The site on this bacterial cupin type-2 domain-containing protein poses a mixed chemical problem. Its strands and loops set lysines and acidic residues among small polar and hydrophobic side chains, so an antibody Fv must cover nonpolar surface while leaving charged and polar groups with partners or with water.

Target sequence: MKKYLTAIAFASTLSSFYSVAQQGNVSVNTLVKTTNSWDGSSLPAYPSGTPEITILDINIPAGTTLPLHIHPVINAGVVIKGQLKVTKPSGEVLMLNAGDPIVELVNQVHTGKALGEEDVRIIVFYAGEKGKAITVKKQ

Starting Fv: VH: QITLKESGPTLVKPTQTLTLTCTFSGFSLSDDDGVDSWIRQPPGKALEWLASIFPEDPKLYNPSLKSRLTVTKDTSKNQVVLTMTNMDPVDTATYYCARNDEDRKNYWGQGTLVTVSS VL: DIQMTQSPSSLSTSVGDRVTITCRASQDINNNLAWYQQKPGKAPKLLIYDATKLKSGVASRFSGSGSGTDFTFTISSLQPEDVATYFCQQSAGFVSTFGQGTKLEIK

In silico complex, binder last:
Amino acid sequence: MKKYLTAIAFASTLSSFYSVAQQGNVSVNTLVKTTNSWDGSSLPAYPSGTPEITILDINIPAGTTLPLHIHPVINAGVVIKGQLKVTKPSGEVLMLNAGDPIVELVNQVHTGKALGEEDVRIIVFYAGEKGKAITVKKQ
Amino acid sequence: QITLKESGPTLVKPTQTLTLTCTFSGFSLSDDDGVDSWIRQPPGKALEWLASIFPEDPKLYNPSLKSRLTVTKDTSKNQVVLTMTNMDPVDTATYYCARNDEDRKNYWGQGTLVTVSS
Amino acid sequence: DIQMTQSPSSLSTSVGDRVTITCRASQDINNNLAWYQQKPGKAPKLLIYDATKLKSGVASRFSGSGSGTDFTFTISSLQPEDVATYFCQQSAGFVSTFGQGTKLEIK
Repeated sequence: MKKYLTAIAFASTLSSFYSVAQQGNVSVNTLVKTTNSWDGSSLPAYPSGTPEITILDINIPAGTTLPLHIHPVINAGVVIKGQLKVTKPSGEVLMLNAGDPIVELVNQVHTGKALGEEDVRIIVFYAGEKGKAITVKKQ
Repeated sequence: QITLKESGPTLVKPTQTLTLTCTFSGFSLSDDDGVDSWIRQPPGKALEWLASIFPEDPKLYNPSLKSRLTVTKDTSKNQVVLTMTNMDPVDTATYYCARNDEDRKNYWGQGTLVTVSS
Repeated sequence: DIQMTQSPSSLSTSVGDRVTITCRASQDINNNLAWYQQKPGKAPKLLIYDATKLKSGVASRFSGSGSGTDFTFTISSLQPEDVATYFCQQSAGFVSTFGQGTKLEIK
């Protein structure tokens, strides 16, 4: 049962159609612009320490359920392939298809599952701080 | 109408293992779209979270009790089961099961009082 | 563990009064806070989730505010049926914890 990728998609559609690139053929499509994670929670401030950017290209085999985990830093991504379901403790879910962006939960436990018969590929950007983990997994 | 009902022994002796069953009615757990939890409340005291089981089987346990707790889901019986080993009189409490579904609806069973005494 | 400090532990006030109950988390839990009402002999009832969101079917006199570490639950105009114990719960980390509760009574 699809539960939602609803709130994020509505915010960007009109600006995408009317964004005219300064260089003629360049086009810009805003996938997401927000101060909140996908569940409506506010993002924390950017770190004040030494910045450390991480970009991961993650492949999740079809049918895999990820371990429960927490990201202590701001992170956002785009699904390249497959369908991903993210679940948080309140029961709320986010459904993502290829091309969909996510502004992920920060400091909140969650899990994800690659649905259907395809592997999920997702590119995730982490706005971190040197010496600080980007993912904490449950052992 | 969705309901949850806790069942199991109401009197347990120290050192015994407690097994509690949460039976769901009004939907099928084979849909597996909710987060199910066990919570207890000693008489006159605060609620204490024990364990949660997420869709597709990831689990979290209260670390102060982790070695004593096991939560499982049996979709064929429409049940979530809690096992707690080495019971002690301080474990006397009302035990609840609860569910958060994907529409953020929250359901609780009526609770079952478990008394641990010799 | 993330500890929840709830205050006051009890409160006695009059019908129609504004009621304010607070929870403080020992570390940043973002919006991962729920508020419950529990009447004697009954299971808790969820009122507020994600710190500020009113659950469907819950009276509009109930509200929640805050994020991070400091959270407030408000009853804008106390009604007789609101006599209960109120609890906060956080579910941010791998461990969920409840506040100690606030027993609300009418003078």

Numbering runs sequentially along each chain. Antibody residues are marked heavy or light, and all others belong to the target. Structures and outcomes alike come from computation, with nothing measured in the lab.

## Step 1: CDR-H2 and CDR-L3

Problem: Is heavy P58T/K59E with light F94Q better than the starting design, worse, or tied?

Solution: Far worse, by prediction. At the start, light Phe94 lies against target His69, Ile70, Val109 and Val136 through Lys138. Heavy Pro58 meets Thr65 and Leu68, and the backbone of heavy Lys59 hydrogen-bonds to Lys138. The variant cannot be placed reliably on the target, so its contacts are unknown. Lost hydrophobic packing is a plausible cause, but no single replacement can be blamed. The start remains the running best.

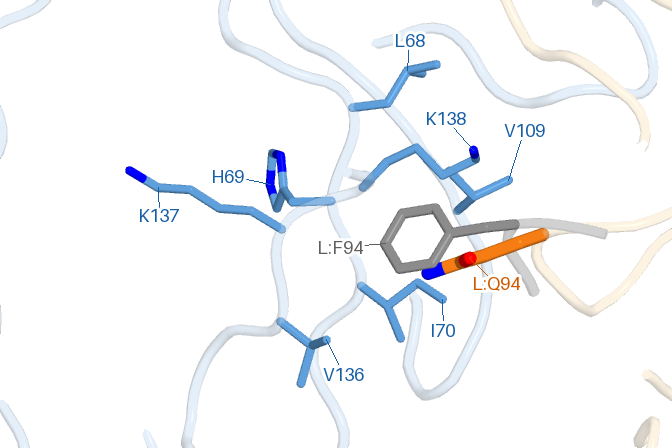
Light F94Q, with the old side chain gray, the new one orange, and target residues including Ile70, Val109 and Val136 blue. The close-ups each come from a single predicted structure, whose polar contacts are dashed; the text counts only contacts that most of the models share.

## Step 2: Changing charges

Problem: Where should heavy D33N with light F94R rank against the running best?

Solution: Far below it in predicted binding, so both are dropped. Neutral heavy Asn33 loses the aspartate's salt bridge to target Lys85. Light Arg94 keeps only Ile70 and Lys138 of the ring's partners, and its positive charge probably suits this lysine-edged hydrophobic patch poorly. Either loss could matter.

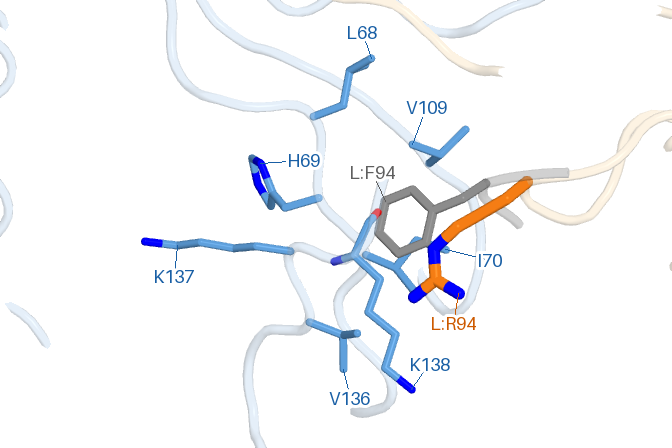
Light F94R beside target Ile70, Val109 and Lys138.

## Step 3: Proline and glycine

Problem: Could heavy E102P with light A92G change the strength of the interaction?

Solution: Unlikely; it is predicted to stay similar. Heavy Pro102 rests on target Val93 as the glutamate does. Light Gly92 preserves the hydrogen bond to Val109, which joins two backbones and needs no side chain. Neither replacement is adopted here.

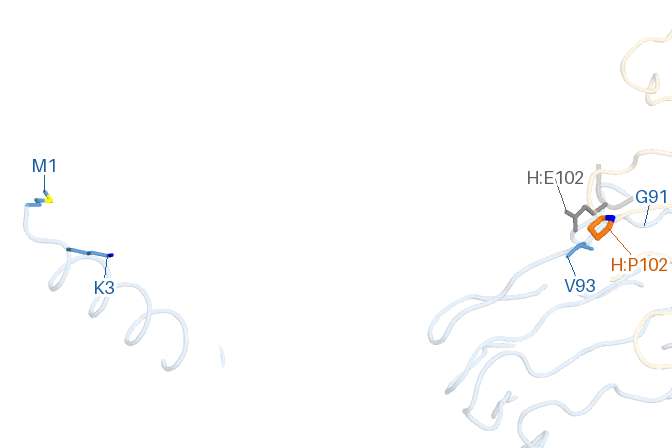
Heavy E102P near target Gly91 and Val93.

## Step 4: CDR-H3 and CDR-L1

Problem: Is heavy E102P with light N31H a help, a hindrance, or neither?

Solution: A predicted help, and both enter the running best. Light Asn31 reaches only target Ser41, whereas the histidine ring spreads across Asp39, Gly40 and Ser41. Heavy Pro102 maintains the Val93 contact. Elsewhere, heavy Glu56 gains a salt bridge to Lys85 while light Asp50 loses one to Lys88. Given the previous tie, the histidine's broader coverage is the likelier explanation, although it is not tested alone.

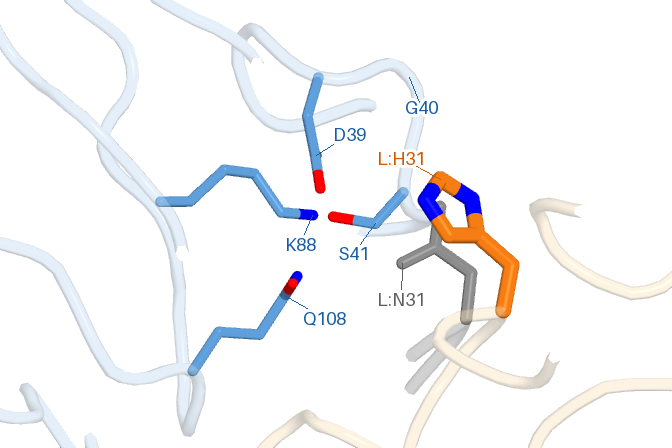
Light N31H beside target Asp39, Gly40 and Ser41.

## Step 5: Two asparagines and a proline

Problem: How does heavy D101N with light H31N/S96P affect the bound state?

Solution: The modelled bound state is destabilised, and the running best stands. Light Asn31 retreats to target Ser41 alone, supporting the idea that covering this loop matters. Heavy Asn101 only grazes Ser90 and Gly91, like the aspartate, and light position 96 has no lasting partner either way. However, light Ala92 loses its backbone bond to Val109, so the proline may also disturb CDR-L3.

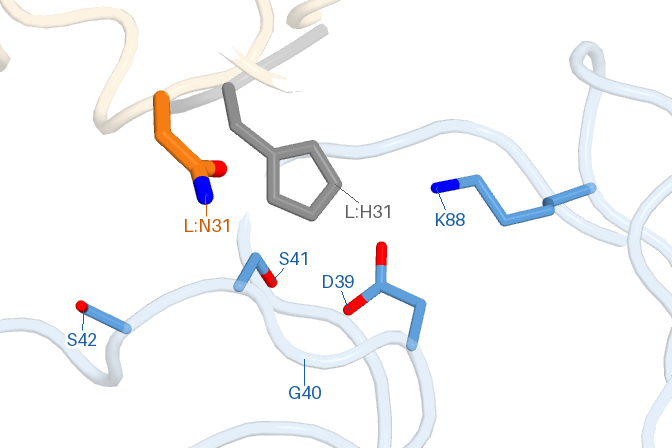
Light H31N with target Asp39 through Ser42.

## Step 6: A shorter acid

Problem: Briefly, what does heavy E56D with light G93S do to binding?

Solution: No clear effect is predicted, so the pair is set aside. Heavy Glu56 forms a salt bridge with target Lys85 and a hydrogen bond with Thr87. Aspartate gives up Thr87 but pairs with both Lys85 and Lys113, perhaps an even exchange. Light Ser93, like glycine, merely brushes Ile70 and Val109.

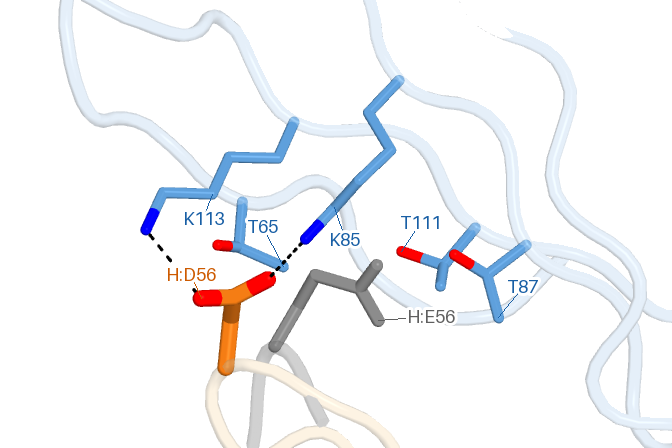
Heavy E56D among target Lys85, Thr87 and Lys113.

## Step 7: Two heavy-chain acids

Problem: Which label fits heavy E56D/D101T: better, worse or tie?

Solution: Better, as computed, and both are carried forward. Heavy Asp56 again bridges the two target lysines. Heavy Thr101 stays at the margin, skimming Glu92 as well as Ser90 and Gly91. Since heavy E56D also appears in a tie, removing a negative charge near Glu92 may make the difference, alone or together with the shorter acid.

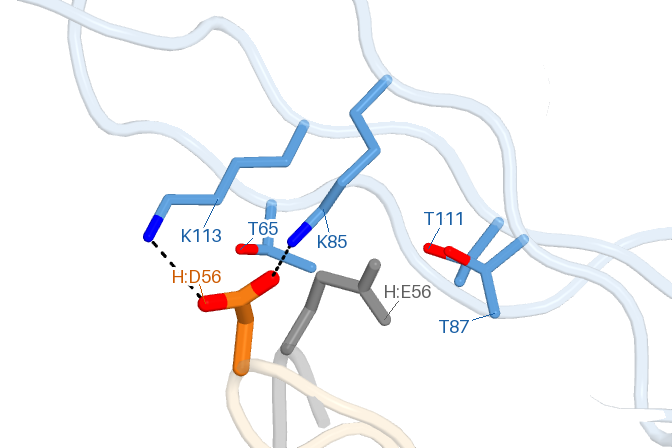
Heavy E56D with target Thr65, Lys85 and Lys113.

## Step 8: Two serines

Problem: How should heavy S30A with light S91Y rank against the running best?

Solution: Level in predicted binding, and neither is kept. Heavy position 30 has no stable target contact in either form. Light Ser91 is in faint contact with Pro89 and Val109, while tyrosine settles against Ser90. There appears to be room for the ring, but little reward.

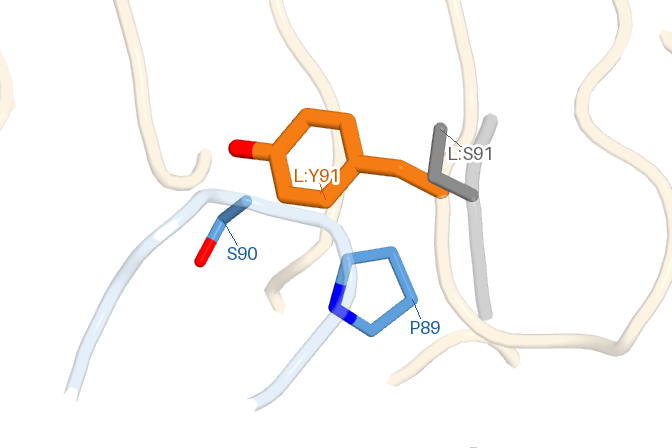
Light S91Y near target Pro89 and Ser90.

## Step 9: Replacing two amides

Problem: Could heavy N100Y with light N30D alter the interaction?

Solution: Yes, it is predicted to weaken, so both are discarded. Heavy Asn100 sits against target Ser90, but the bulkier tyrosine only skims Pro89 through Gly91, and heavy Arg104 loses its packing against Glu92. Light Asp30 retains the Ser41 contact and the hydrogen bond to the Ser42 backbone. This suggests a poorer CDR-H3 fit, though adding an acid beside the loop bearing Asp39 could also cost something.

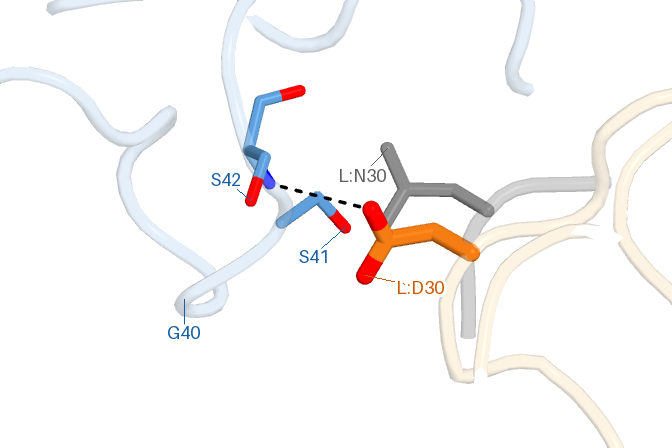
Light N30D beside target Gly40, Ser41 and Ser42.

## Step 10: CDR-L2 and CDR-L3

Problem: What is your verdict on light K55Q/S91Y/G93T: help, hindrance or neither?

Solution: Neither, the prediction says, and the running best is unchanged. Light Tyr91 again meets target Ser90, and light Thr93 turns glycine's glancing approach to Ile70 into packing. Light position 55 engages nothing consistently, before or after. Added contact need not improve a design.

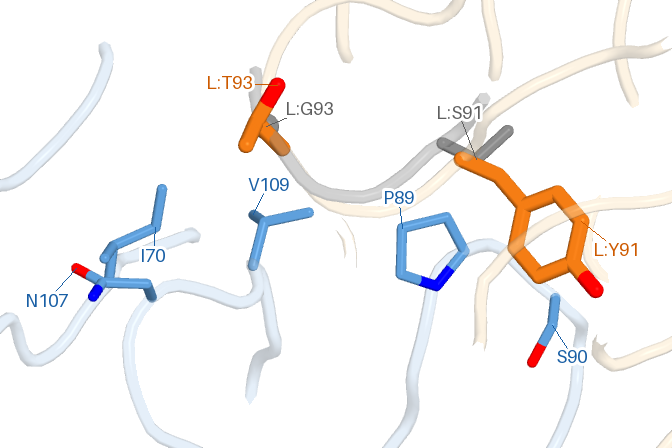
Light G93T and S91Y with target Ile70, Pro89 and Ser90.

## Step 11: CDR-L1 and CDR-L3

Problem: How would you describe the impact of light I29V/S91Y/G93T on the bound state?

Solution: Its computed stability is essentially unaltered, so none is retained. Neither isoleucine nor valine at light position 29 holds a target contact. Light Tyr91 and light Thr93 repeat their packing against Ser90 and Ile70, which perhaps only repays the cost of displacing water.

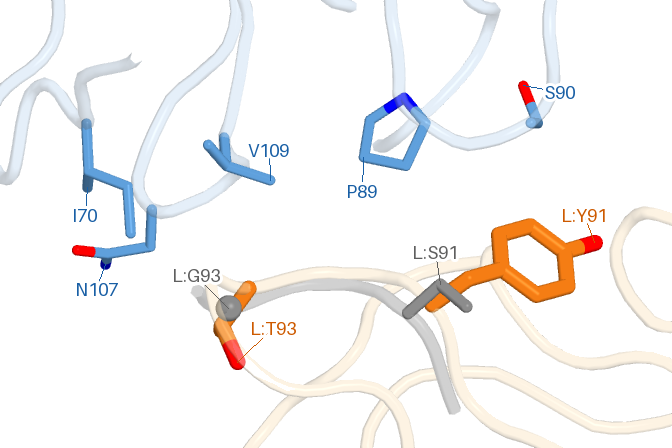
Light G93T and S91Y near target Ile70, Ser90 and Val109.

## Step 12: Arginine, proline and serine

Problem: What does heavy F54R/D56P with light A92S mean for binding?

Solution: A large predicted impairment, and all are rejected. Heavy Phe54 covers target Leu68, Thr87, Lys88, Pro89 and Thr111, whereas arginine scarcely reaches the two threonines. Heavy Pro56 keeps Thr65 but forfeits the salt bridges to Lys85 and Lys113. Losing a ring and an acid while adding positive charge near lysines probably explains the fall, though the shares cannot be separated. Light Ser92 preserves the backbone bond to Val109.

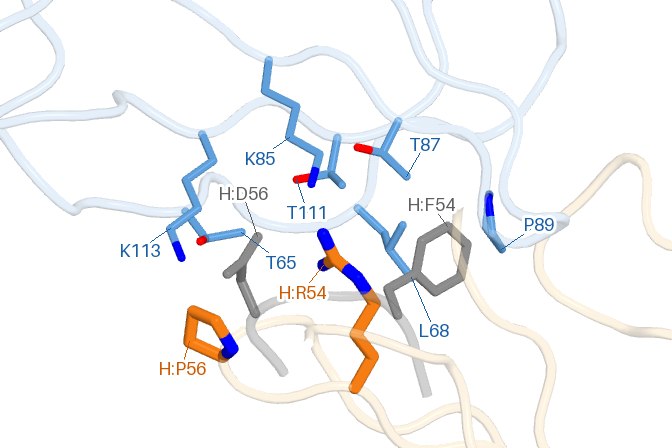
Heavy F54R/D56P among target Leu68, Lys85, Pro89 and Lys113.

## Step 13: Small side chains

Problem: Would you tag heavy S30A with light G93T as better, worse or a tie?

Solution: A predicted tie, leaving the running best in place. Heavy Ala30, like serine, finds no regular partner. Light Thr93 again reaches target Ile70, with no evident benefit even without the tyrosine nearby.

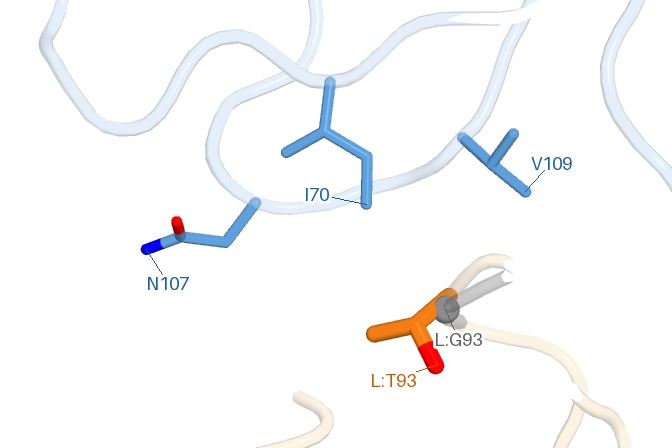
Light G93T beside target Ile70, Asn107 and Val109.

## Step 14: Isoleucine and histidine

Problem: Does heavy P58I with light N32H belong above, below or level with the running best?

Solution: Far below in modelled binding, so neither stays. Heavy Ile58 keeps proline's partners, target Thr65, Leu68 and Thr111. Light Asn32 hydrogen-bonds to Lys88 and Gln108, but histidine holds only Gln108. Meanwhile, the unchanged heavy Phe54 loses Thr87, Lys88 and Thr111. Either a less constrained CDR-H2 or the larger histidine may shift that ring from its seat.

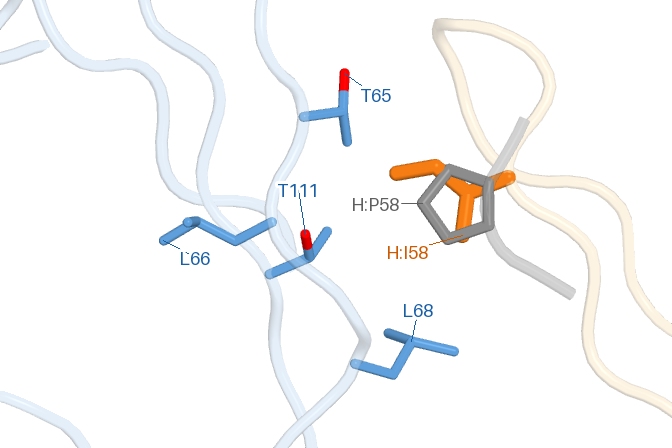
Heavy P58I with target Thr65, Leu68 and Thr111.

## Step 15: Lysine and leucine

Problem: Might light H31K/S96L weaken or strengthen the interaction?

Solution: It is expected to stay similar, and the pair is not adopted. Light Lys31 covers target Asp39 through Ser41 as histidine does, with its Asp39 hydrogen bond going to the backbone. Reach may therefore matter more here than a ring. Light Leu96 adds a Pro89 contact that serine lacks, without apparent gain.

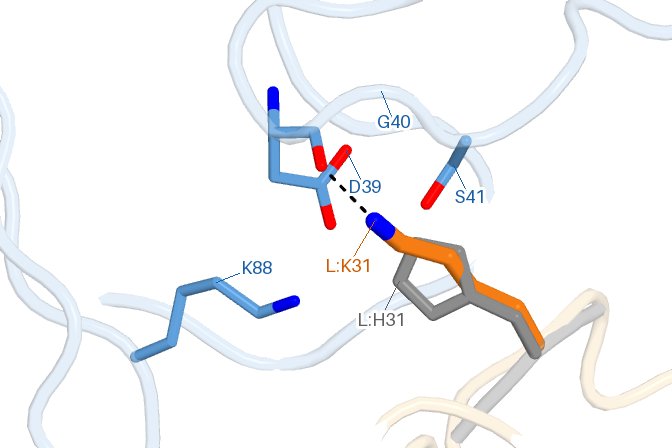
Light H31K beside target Asp39, Gly40 and Ser41.

## Step 16: Across three loops

Problem: Does heavy D31T/P55H with light K55Q help binding, hinder it, or do neither?

Solution: It helps, by prediction, and all three are kept. Heavy Pro55 rests on target Thr87, while histidine only brushes Lys85. Heavy position 31 and light position 55 have no persistent contacts before or after. Elsewhere, light Phe94 extends its packing to Leu68. These contacts do not clearly explain the gain, and no one replacement earns the credit.

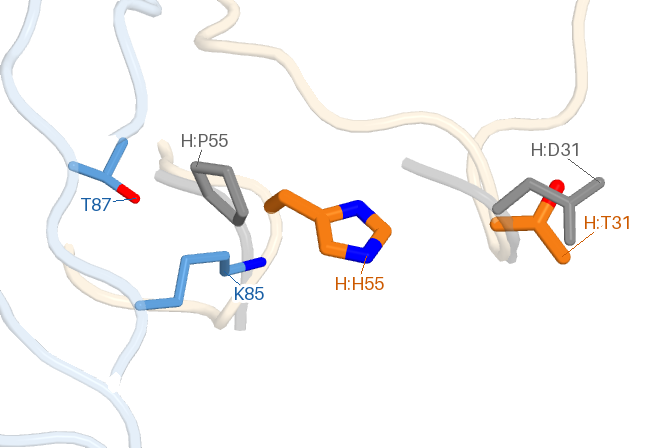
Heavy P55H and D31T with target Lys85 and Thr87.

## The resulting design

The overall best carries heavy D31T/P55H/E56D/D101T/E102P and light N31H/K55Q. Its predicted binding ranks far above the start, and its interface is modelled with confidence.

Final Fv: VH: QITLKESGPTLVKPTQTLTLTCTFSGFSLSTDDGVDSWIRQPPGKALEWLASIFHDDPKLYNPSLKSRLTVTKDTSKNQVVLTMTNMDPVDTATYYCARNTPDRKNYWGQGTLVTVSS VL: DIQMTQSPSSLSTSVGDRVTITCRASQDINHNLAWYQQKPGKAPKLLIYDATKLQSGVASRFSGSGSGTDFTFTISSLQPEDVATYFCQQSAGFVSTFGQGTKLEIK

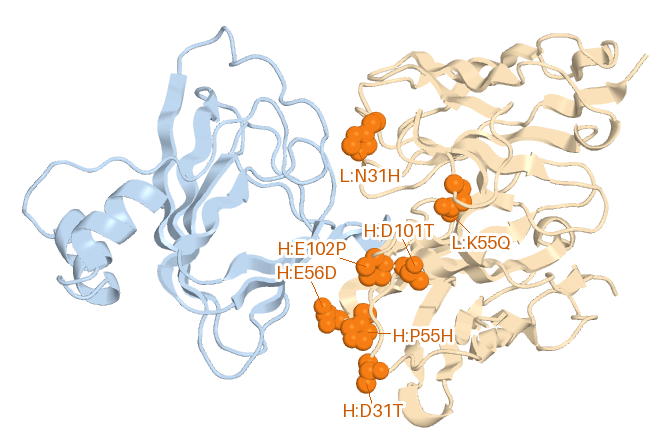
The whole final complex, with the target pale blue, the antibody pale orange, and side chains that differ from the start as orange spheres.

## What this target wants

The predictions favor two phenylalanine anchors: heavy Phe54 on the target surface around Leu68 and Pro89, and light Phe94 among Ile70, Val109 and Val136. Around them they favor complementary charges, with heavy Asp33 facing Lys85, heavy Asp56 bridging Lys85 and Lys113, and heavy Arg104, never varied here, facing Glu92.

The preferred designs also keep heavy Pro58, a compact heavy Asn100, and light Asn32 bonded to Lys88 and Gln108. Light position 31 appears to want enough reach to cover Asp39 through Ser41, as histidine or lysine provides. Light position 92 bonds to Val109 through its backbone, while extra bulk at light positions 91 and 93 brings no predicted gain.

The changes to avoid, each seen only in combination, are polar or charged replacements of the anchors, loss of the acids facing the target's lysines, and replacements elsewhere that loosen the packing of heavy Phe54 or CDR-H3.